Student: The target is a type II toxin-antitoxin system RelE/ParE family toxin from Betaproteobacteria, possibly just one domain of it: MLHVFIQPEAAQGLEAAVDYYAQAASPALAERFLIEFETTCANLAERPGIGSLRFAHLLEGAELRTWSLTRFPFRLFYFVEGDTLNILGVEHERRNIAPVPFRSSKKPD

The starting binder is a nanobody: QVQLVESGGGLVQAGGSLRLSCAASGFTTIPRLMAWYRQAPGKEREWVAAIWKTGGITKYADSVKGRFTISRDNAKNTVYLQMNSLKPEDTAVYYCYVSNGAEYWGQGTQVTVSA

Computed backbone of the complex, before any changes:
């Protein structure tokens, strides 16, 4: 089983989504979003090959994949390195994906 | 059996500070969401501050940003609300809220801020 690591840019996207749902509705809705995010990460850690390669060109040196959440209009960007599932981005599906390549950070030991 | 025990409420003059605590017991895992709500007389209950297990994310209602700080001690399953620069409009019953699949509410602690 791969270990999930949330890269800094993905953490920022996650926090922005939490802020949006908490302010628009309630902390409970933001929590439901986070539950689906974590469940999705666990599923991807088990079967990392199920994500789309549509955006693979945005990351050099690793195979970038994407997976859309079911109940929330958000897309995860991730790649596998060693025993780690790296979450590089958490983006709203209607957001225009910038042409700038993603960058990754190694988790501190 | 889940229990939420609130403490730290009271009477304080405007500009003062209070620290609320809520000890959560009876959970088999660290609660995923802990929050403080408040209800002033004649008003609907509103969330004030929240902290999520995921990422340690904290968020605040606009009316309290910069004045209130939520934190948690996972070893004690306790959530805190540090309330600084208190105003009369902060007068309310403050409720501890925990979500961990099911939702749980404390009985509330009164905070009264005198002019």
């Amino acid at each position: 089983m791969l270990h999930v690591f949330i890269q800094p840019e993905a953490a920022q996207g996650l926090e922005a989504a939490v802020d949006y749902y908490a302010q628009a509705a309630s902390p409970a809705l933001a929590e439901r979003f986070l539950i689906e995010f974590e469940t999705t990460c666990a599923n991807l850690a088990e079967r990392p090959g199920i994500g789309s390669l549509r955006f693979a060109h945005l990351l050099e040196g690793a195979e970038l994949r994407t997976w859309s959440l079911t109940r929330f209009p958000f897309r995860l960007f991730y790649f596998v390195e060693g025993d780690t599932l790296n979450i590089l981005g958490v983006e709203h599906e209607r957001r225009n994906i910038a042409p700038v390549p993603f960058r990754s950070s190694k988790k501190p030991d | 059996q889940v229990q939420l025990v609130e403490s730290g409420g009271g009477l304080v003059q405007a500009g003062g500070s209070l620290r609320l605590s809520c000890a959560a017991s009876g959970f088999t895992t660290i609660p995923r969401l802990m929050a403080w709500y408040r209800q002033a007389p004649g008003k609907e209950r509103e969330w004030v501050a929240a902290i999520w297990k995921t990422g340690g994310i904290t968020k605040y209602a606009d009316s309290v940003k910069g004045r209130f700080t939520i934190s948690r001690d996972n070893a004690k399953n306790t959530v805190y609300l540090q309330m600084n620069s208190l105003k009369p409009e902060d007068t309310a019953v403050y409720y501890c809220y925990v979500s961990n699949g099911a939702e749980y509410w404390g009985q509330g602690t009164q905070v009264t801020v005198s002019a």

Numbering each chain sequentially, how does it sit?

Tutor: All structures and binding changes here are computed, not measured. The nanobody lies against the target's helices. Its Trp52 occupies a largely nonpolar patch, with Trp47, Leu33, Ala50 and Ile57 packing nearby. Its Arg32 and Lys59 pair with target glutamates, while its Thr54 and Tyr60 make hydrogen bonds. From here on, edited residues are the binder's, and the residues they touch are the target's.

Student: The first round tries valine in place of Arg32, methionine in place of Leu33 and proline in place of Tyr97. What happens?

Tutor: Arg32 forms salt bridges with Glu31 and Glu38 and touches Ile35; Leu33 meets Pro27 and Glu31; Tyr97 grazes Ala28. The variant ranks far lower than the parent sequence, our best so far. No reliable pose emerges. Losing the charge may matter, as may proline disturbing the fold.

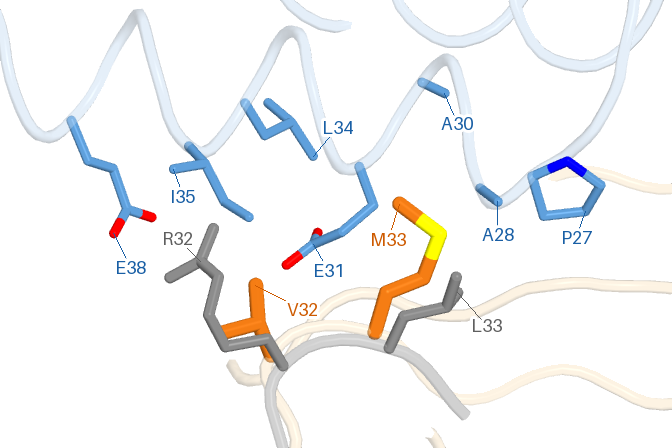
Val32 and Met33 overlaid on the parent's pose near target Pro27, Glu31 and Glu38, with old side chains gray, new ones orange and target residues blue. Only one of the repeated predictions is pictured each time, with dashes for its possible hydrogen bonds; the description keeps to bonds found in a majority of the models.

Student: What about lysine in place of Arg32, glutamine in place of Ala50 and valine in place of Thr54?

Tutor: Besides Arg32's bridges, this involves Ala50 against Pro27, and Thr54, which touches Leu34 and hydrogen-bonds to Glu38. Predicted binding is greatly reduced, with no trustworthy placement. Glutamine might crowd Pro27, and valine lacks the hydroxyl.

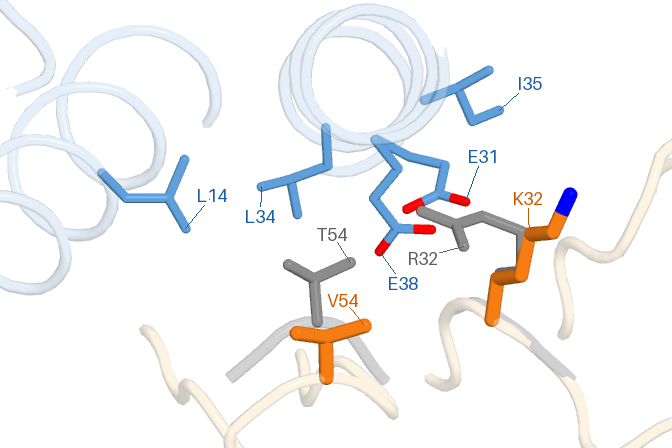
Lys32 and Val54 overlaid on the parent's pose near target Glu31, Leu34 and Glu38.

Student: And arginine in place of Leu33, with leucine in place of both Thr54 and Ile57?

Tutor: Leu33 rests on Pro27, Thr54 bonds to Glu38, and Ile57 contacts Glu15 and Val18. The modelled interaction gets much weaker. The pose is uncertain, but three altered shapes could spoil the fit.

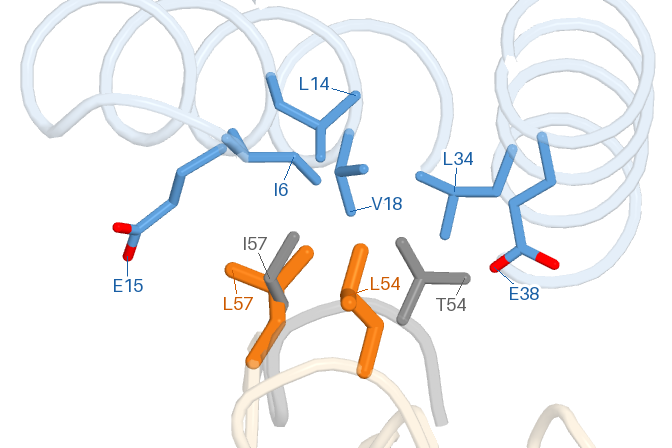
Leu54 and Leu57 overlaid on the parent's pose near target Val18, Leu34 and Glu38.

Student: Suppose we put lysine in place of Arg32 and serine in place of Thr54, both partners of Glu38?

Tutor: That ranks far lower and finds no dependable pose. Charge and hydroxyl survive, so shape may matter too: arginine's broad tip spans two carboxylates more readily than lysine's.

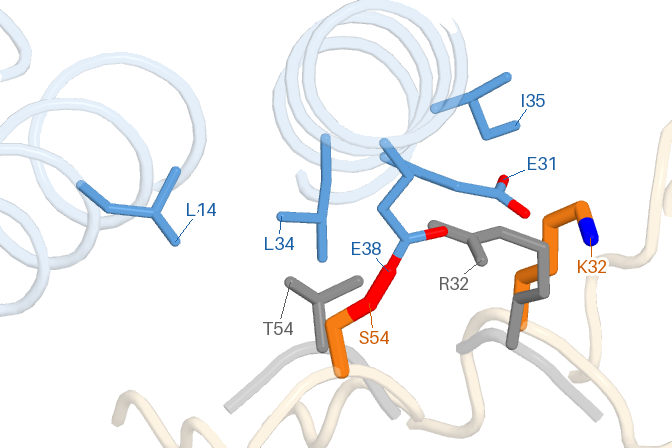
Lys32 and Ser54 near target Glu31, Leu34 and Glu38.

Student: How does proline in place of Arg32 fare with isoleucine in place of Trp52?

Tutor: Arg32 holds its two glutamates. Trp52 covers Val18, Ala22, Pro27, Ala30, Glu31 and Leu34, and hydrogen-bonds to Pro27's backbone. Predicted binding is sharply reduced, and the placement is unresolved. Two likely anchors go at once.

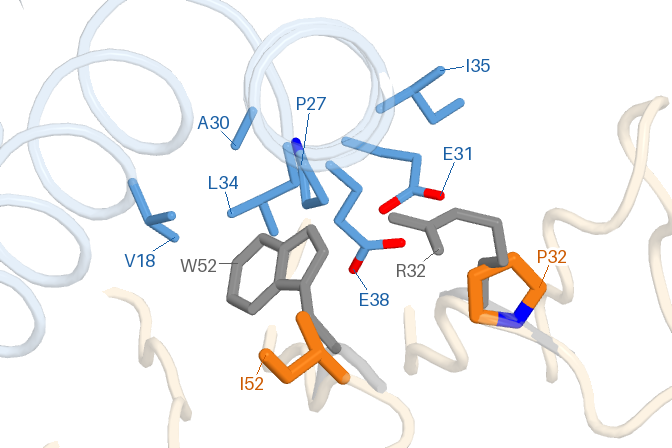
Ile52 and Pro32 overlaid on the parent's pose near target Pro27, Glu31 and Leu34.

Student: Next is aspartate in place of Thr29 and glycine in place of Ala102. Neither touches the target steadily.

Tutor: This one ranks lower. The new residues make no lasting contact either, so the contacts leave it unexplained.

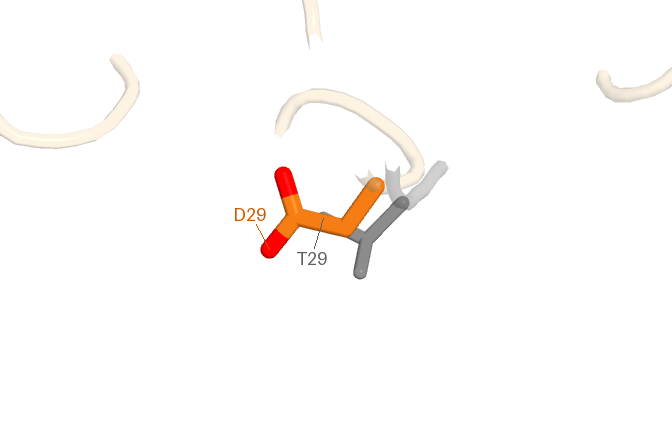
Asp29, with no target residue close enough to draw.

Student: What of asparagine in place of Arg32 and tyrosine in place of Lys59?

Tutor: Arg32 bridges Glu31 and Glu38; Lys59 bridges Glu15 and touches Asp19. The modelled interaction gets far weaker, without a convincing pose. This acidic surface probably misses the two positive charges.

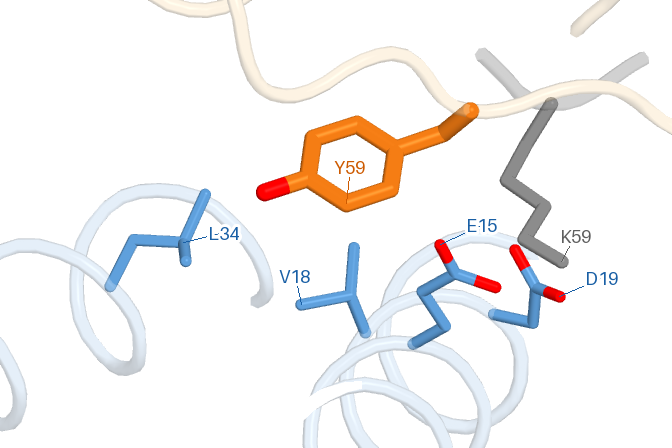
Tyr59 near target Glu15, Val18 and Asp19.

Student: Then aspartate in place of Thr29, isoleucine in place of Thr54 and histidine in place of Asn100?

Tutor: Only Thr54 has steady partners, Leu34 and Glu38. Predicted binding is heavily reduced. Ile54 touches both but cannot hydrogen-bond, and the binder's Trp52 loses its Ala22 contact and its bond to Pro27. Perhaps the extra bulk displaces the loop.

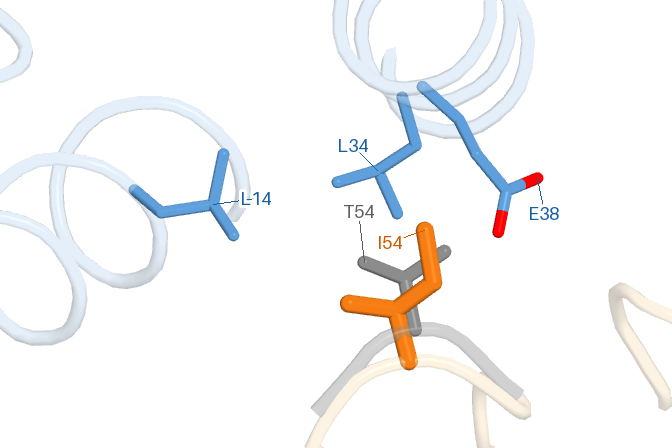
Ile54 near target Leu14, Leu34 and Glu38.

Student: Consider alanine in place of Arg32, isoleucine in place of Leu33 and tyrosine in place of Lys59.

Tutor: The originals engage Glu31 and Glu38, Pro27, and Glu15, respectively. The variant ranks far lower, with its position in doubt. Again, removing both positive charges is a plausible cause.

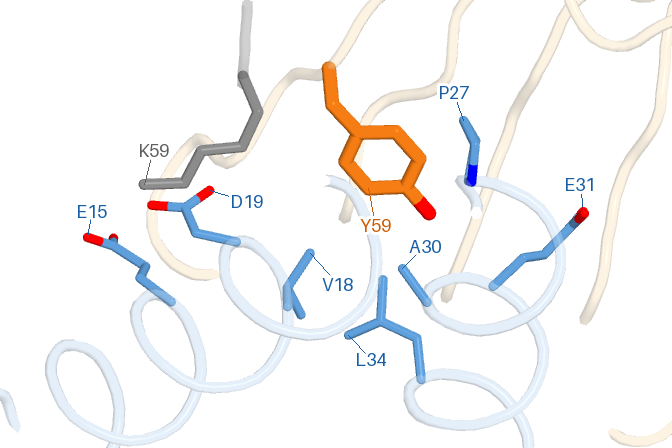
Tyr59 near target Glu15, Val18 and Asp19.

Student: What does leucine in place of both Trp52 and Glu103 do?

Tutor: Trp52 fills the central patch, whereas Glu103 only brushes Ala28. The modelled interaction gets much weaker and yields no secure pose. Leucine probably cannot replace the broad ring or its hydrogen bond.

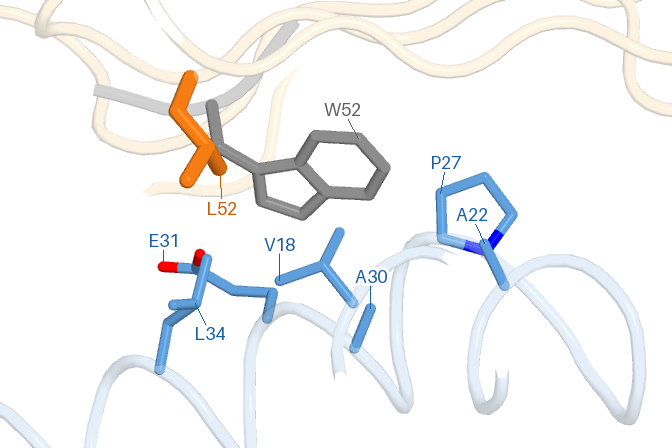
Leu52 overlaid on the parent's pose near target Val18, Pro27 and Leu34.

Student: How about alanine in place of Thr54, leucine in place of Gly55 and glycine in place of Ala102?

Tutor: Thr54 meets Leu34 and Glu38; the others have no regular partner. Predicted binding is improved, and this becomes the parent sequence. Ala54 keeps only Leu34, and the binder's Arg32 leaves Ile35, but Leu55 reaches Ala11 and Leu14. That new nonpolar contact may outweigh the losses, though no edit is isolated.

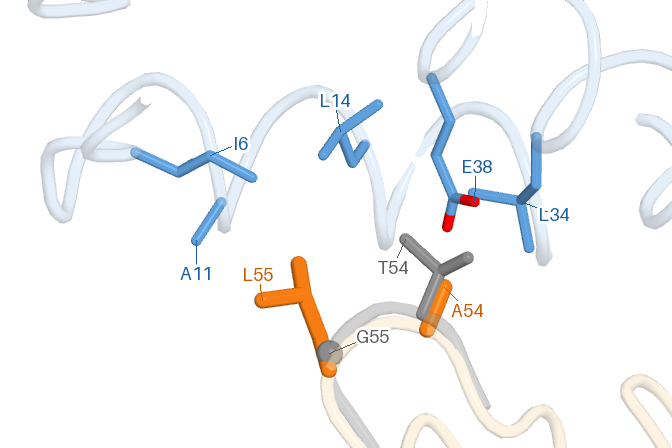
Ala54 and Leu55 near target Ala11, Leu14 and Leu34.

Student: From there, threonine in place of Ala54 and aspartate in place of Ser99?

Tutor: Ala54 touches Leu34, and Ser99 nothing consistently. The variant ranks higher and becomes the parent sequence. Thr54 restores the Glu38 hydrogen bond, and Asp99 forms a salt bridge with the target's own Arg32. The binder's Arg32 regains Ile35, while Leu55 leaves Leu14 and lies against Ile6 and Ala11. Either new polar link could help.

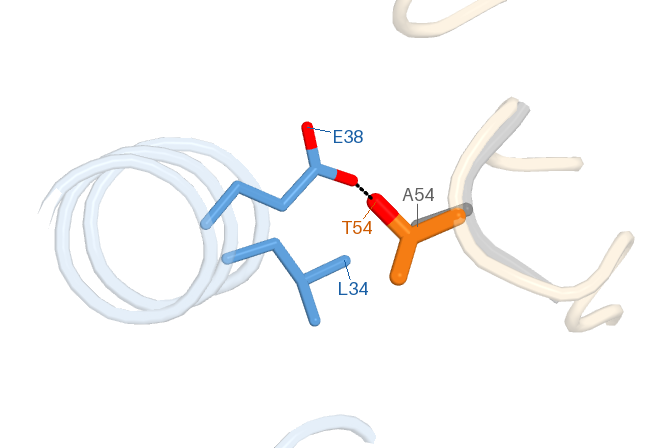
Thr54 near target Leu34 and Glu38.

Student: Now leucine in place of Arg32, threonine in place of Ala50 and asparagine in place of Asp99?

Tutor: Arg32 and Asp99 make salt bridges, and Ala50 touches Pro27. Predicted binding is greatly reduced. The nanobody sits differently: Leu32 meets Leu14, Thr50 has no steady partner, and Asn99 touches Phe5 and Ile6, bonding to the latter's backbone. The lost charges may have been setting the orientation.

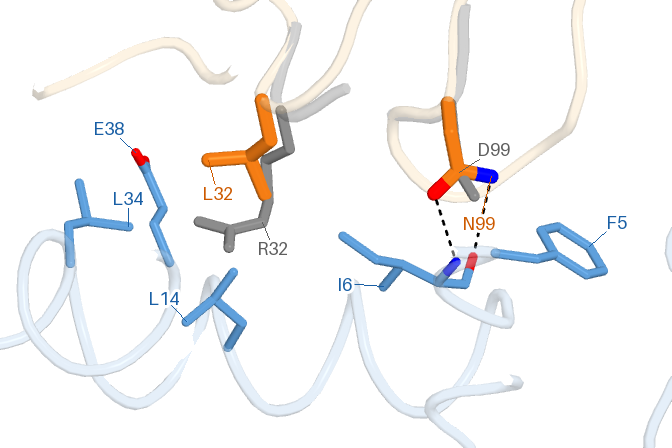
Leu32 and Asn99 near target Phe5, Ile6 and Leu14, with the old binder overlaid on the new pose.

Student: And isoleucine in place of Trp52 with histidine in place of Lys59?

Tutor: Trp52 spans the nonpolar patch and Lys59 pairs with Glu15. This ranks far lower, with no credible pose. Isoleucine likely underfills the patch, and histidine is short and mostly uncharged.

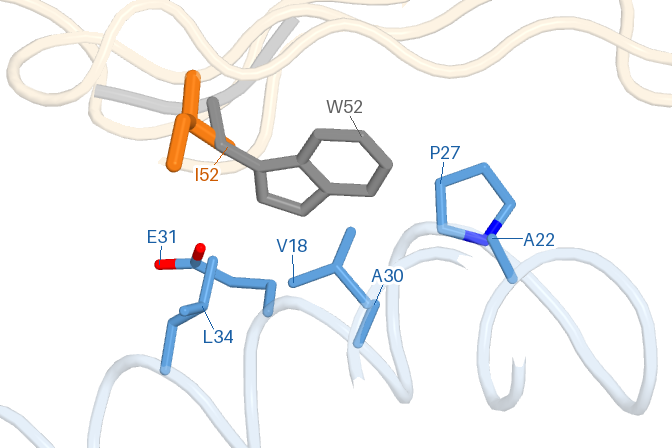
Ile52 overlaid on the parent's pose near target Val18, Pro27 and Leu34.

Student: What follows from serine in place of Arg32, alanine in place of Leu55 and valine in place of Ile57?

Tutor: These hold Glu31 and Glu38, Ile6 and Ala11, and Glu15 and Val18, respectively. The modelled interaction gets far weaker, and no placement is clear. All three side chains shrink, presumably sacrificing packing as well as charge.

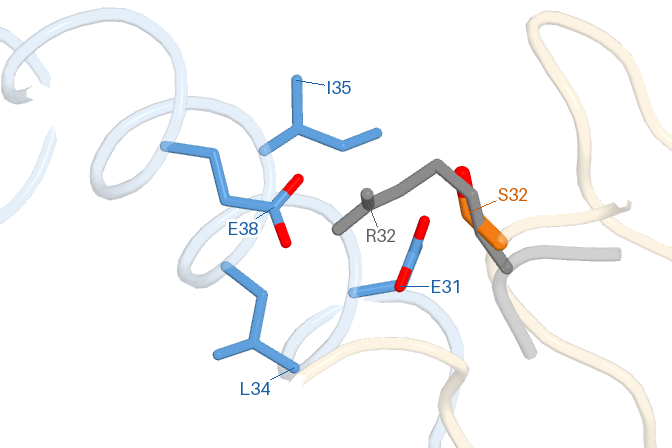
Ser32 near target Glu31, Ile35 and Glu38.

Student: What about glycine in place of Leu55 and serine in place of Asp99?

Tutor: Leu55 contacts Ile6 and Ala11; Asp99 pairs with the target's Arg32. Predicted binding is much reduced. Neither replacement keeps a steady contact, and the binder's Trp47 loses its bond to Ala22's backbone, although Lys59 gains a bridge to Asp19. Since Gly102 remains, the pair apparently matters more than it does.

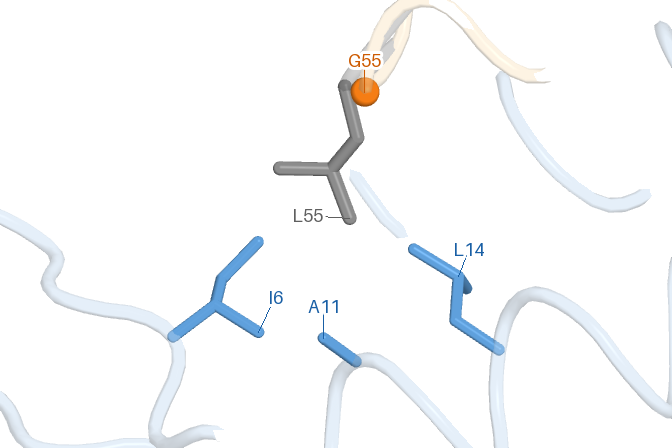
Gly55 near target Ile6, Ala11 and Leu14.

Student: Take serine in place of both Thr54, the partner of Leu34 and Glu38, and Tyr97, which skims Ala28.

Tutor: It ranks lower. Ser54 keeps Leu34 and the hydrogen bond, but Ser97 has no stable contact. In the binder, Leu55 gains Leu14, while Arg32 loses Ile35 and Trp47 its Ala22 bond. Either smaller residue might loosen the fit.

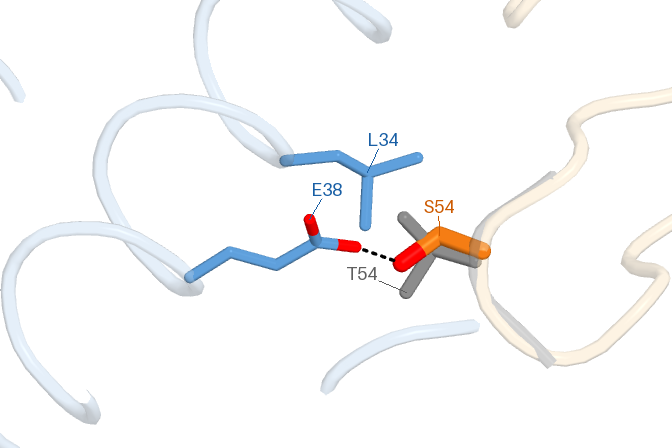
Ser54 near target Leu34 and Glu38.

Student: On this parent sequence, what about arginine in place of Leu33 and leucine in place of both Thr54 and Ile57?

Tutor: Their partners include Pro27, Glu38 and Val18, respectively. As before, the modelled interaction gets much weaker, with no reliable pose. Leu55 and Asp99 apparently cannot compensate.

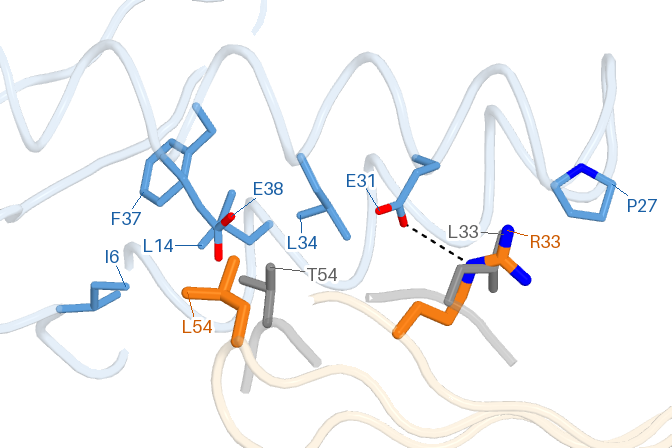
Leu54 and Arg33 near target Pro27, Glu31, Leu34 and Glu38.

Student: And tyrosine in place of Thr54 with alanine in place of Leu55?

Tutor: Thr54 sits on Leu34 and Glu38, Leu55 on Ile6 and Ala11. Predicted binding is reduced. Tyr54 reaches Leu14, Leu34, Phe37 and Glu38, but without the hydrogen bond, and Ala55 loses steady contact. The binder's Arg32 also loses Ile35, and Trp52 its Pro27 bond. The ring's added packing seemingly fails to cover those costs.

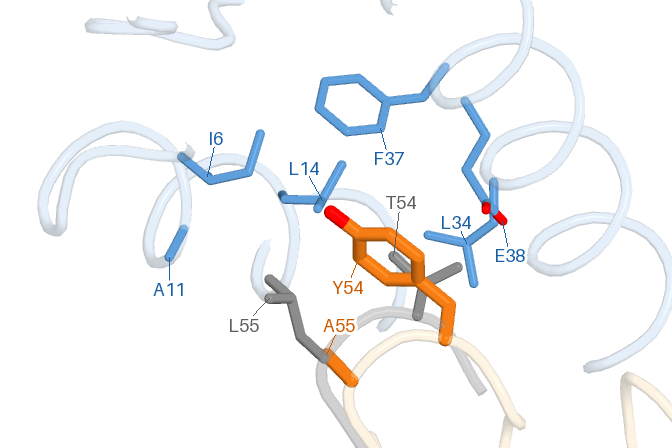
Tyr54 and Ala55 near target Ala11, Leu14, Leu34 and Phe37.

Student: Which design is best overall?

Tutor: The one with leucine in place of Gly55, aspartate in place of Ser99 and glycine in place of Ala102. It ranks far higher than the start, and its interface is confidently predicted: QVQLVESGGGLVQAGGSLRLSCAASGFTTIPRLMAWYRQAPGKEREWVAAIWKTLGITKYADSVKGRFTISRDNAKNTVYLQMNSLKPEDTAVYYCYVDNGGEYWGQGTQVTVSA

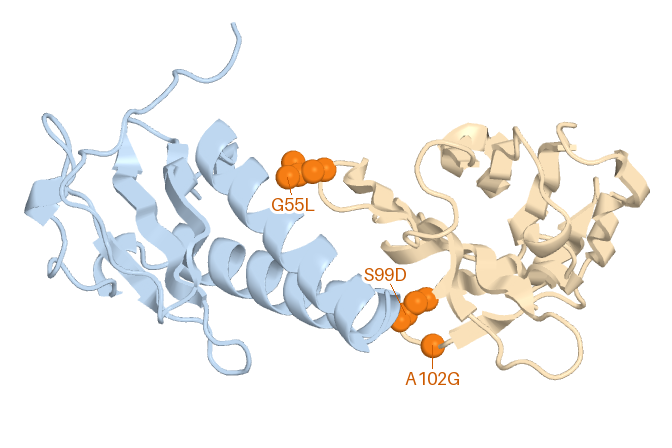
The whole final complex, target pale blue and binder pale orange, with side chains differing from the start as orange spheres.

Student: So what does this target want from a binder?

Tutor: The predictions favor a nonpolar center flanked by complementary charges. On the binder, that means tryptophan at 52, supported by Trp47, Leu33, Ala50 and Ile57. They favor arginine at 32 for the target's Glu31 and Glu38, lysine at 59 for its Glu15, and threonine at 54 for its Glu38, though alanine can be tolerated there. Leucine at 55 extends the packing toward the target's Ile6 and Ala11, and aspartate at 99 meets the target's Arg32.

They argue against removing those charges, shrinking 52 or 55, or adding bulk at 54. Because edits always come in groups, each individual preference remains an inference.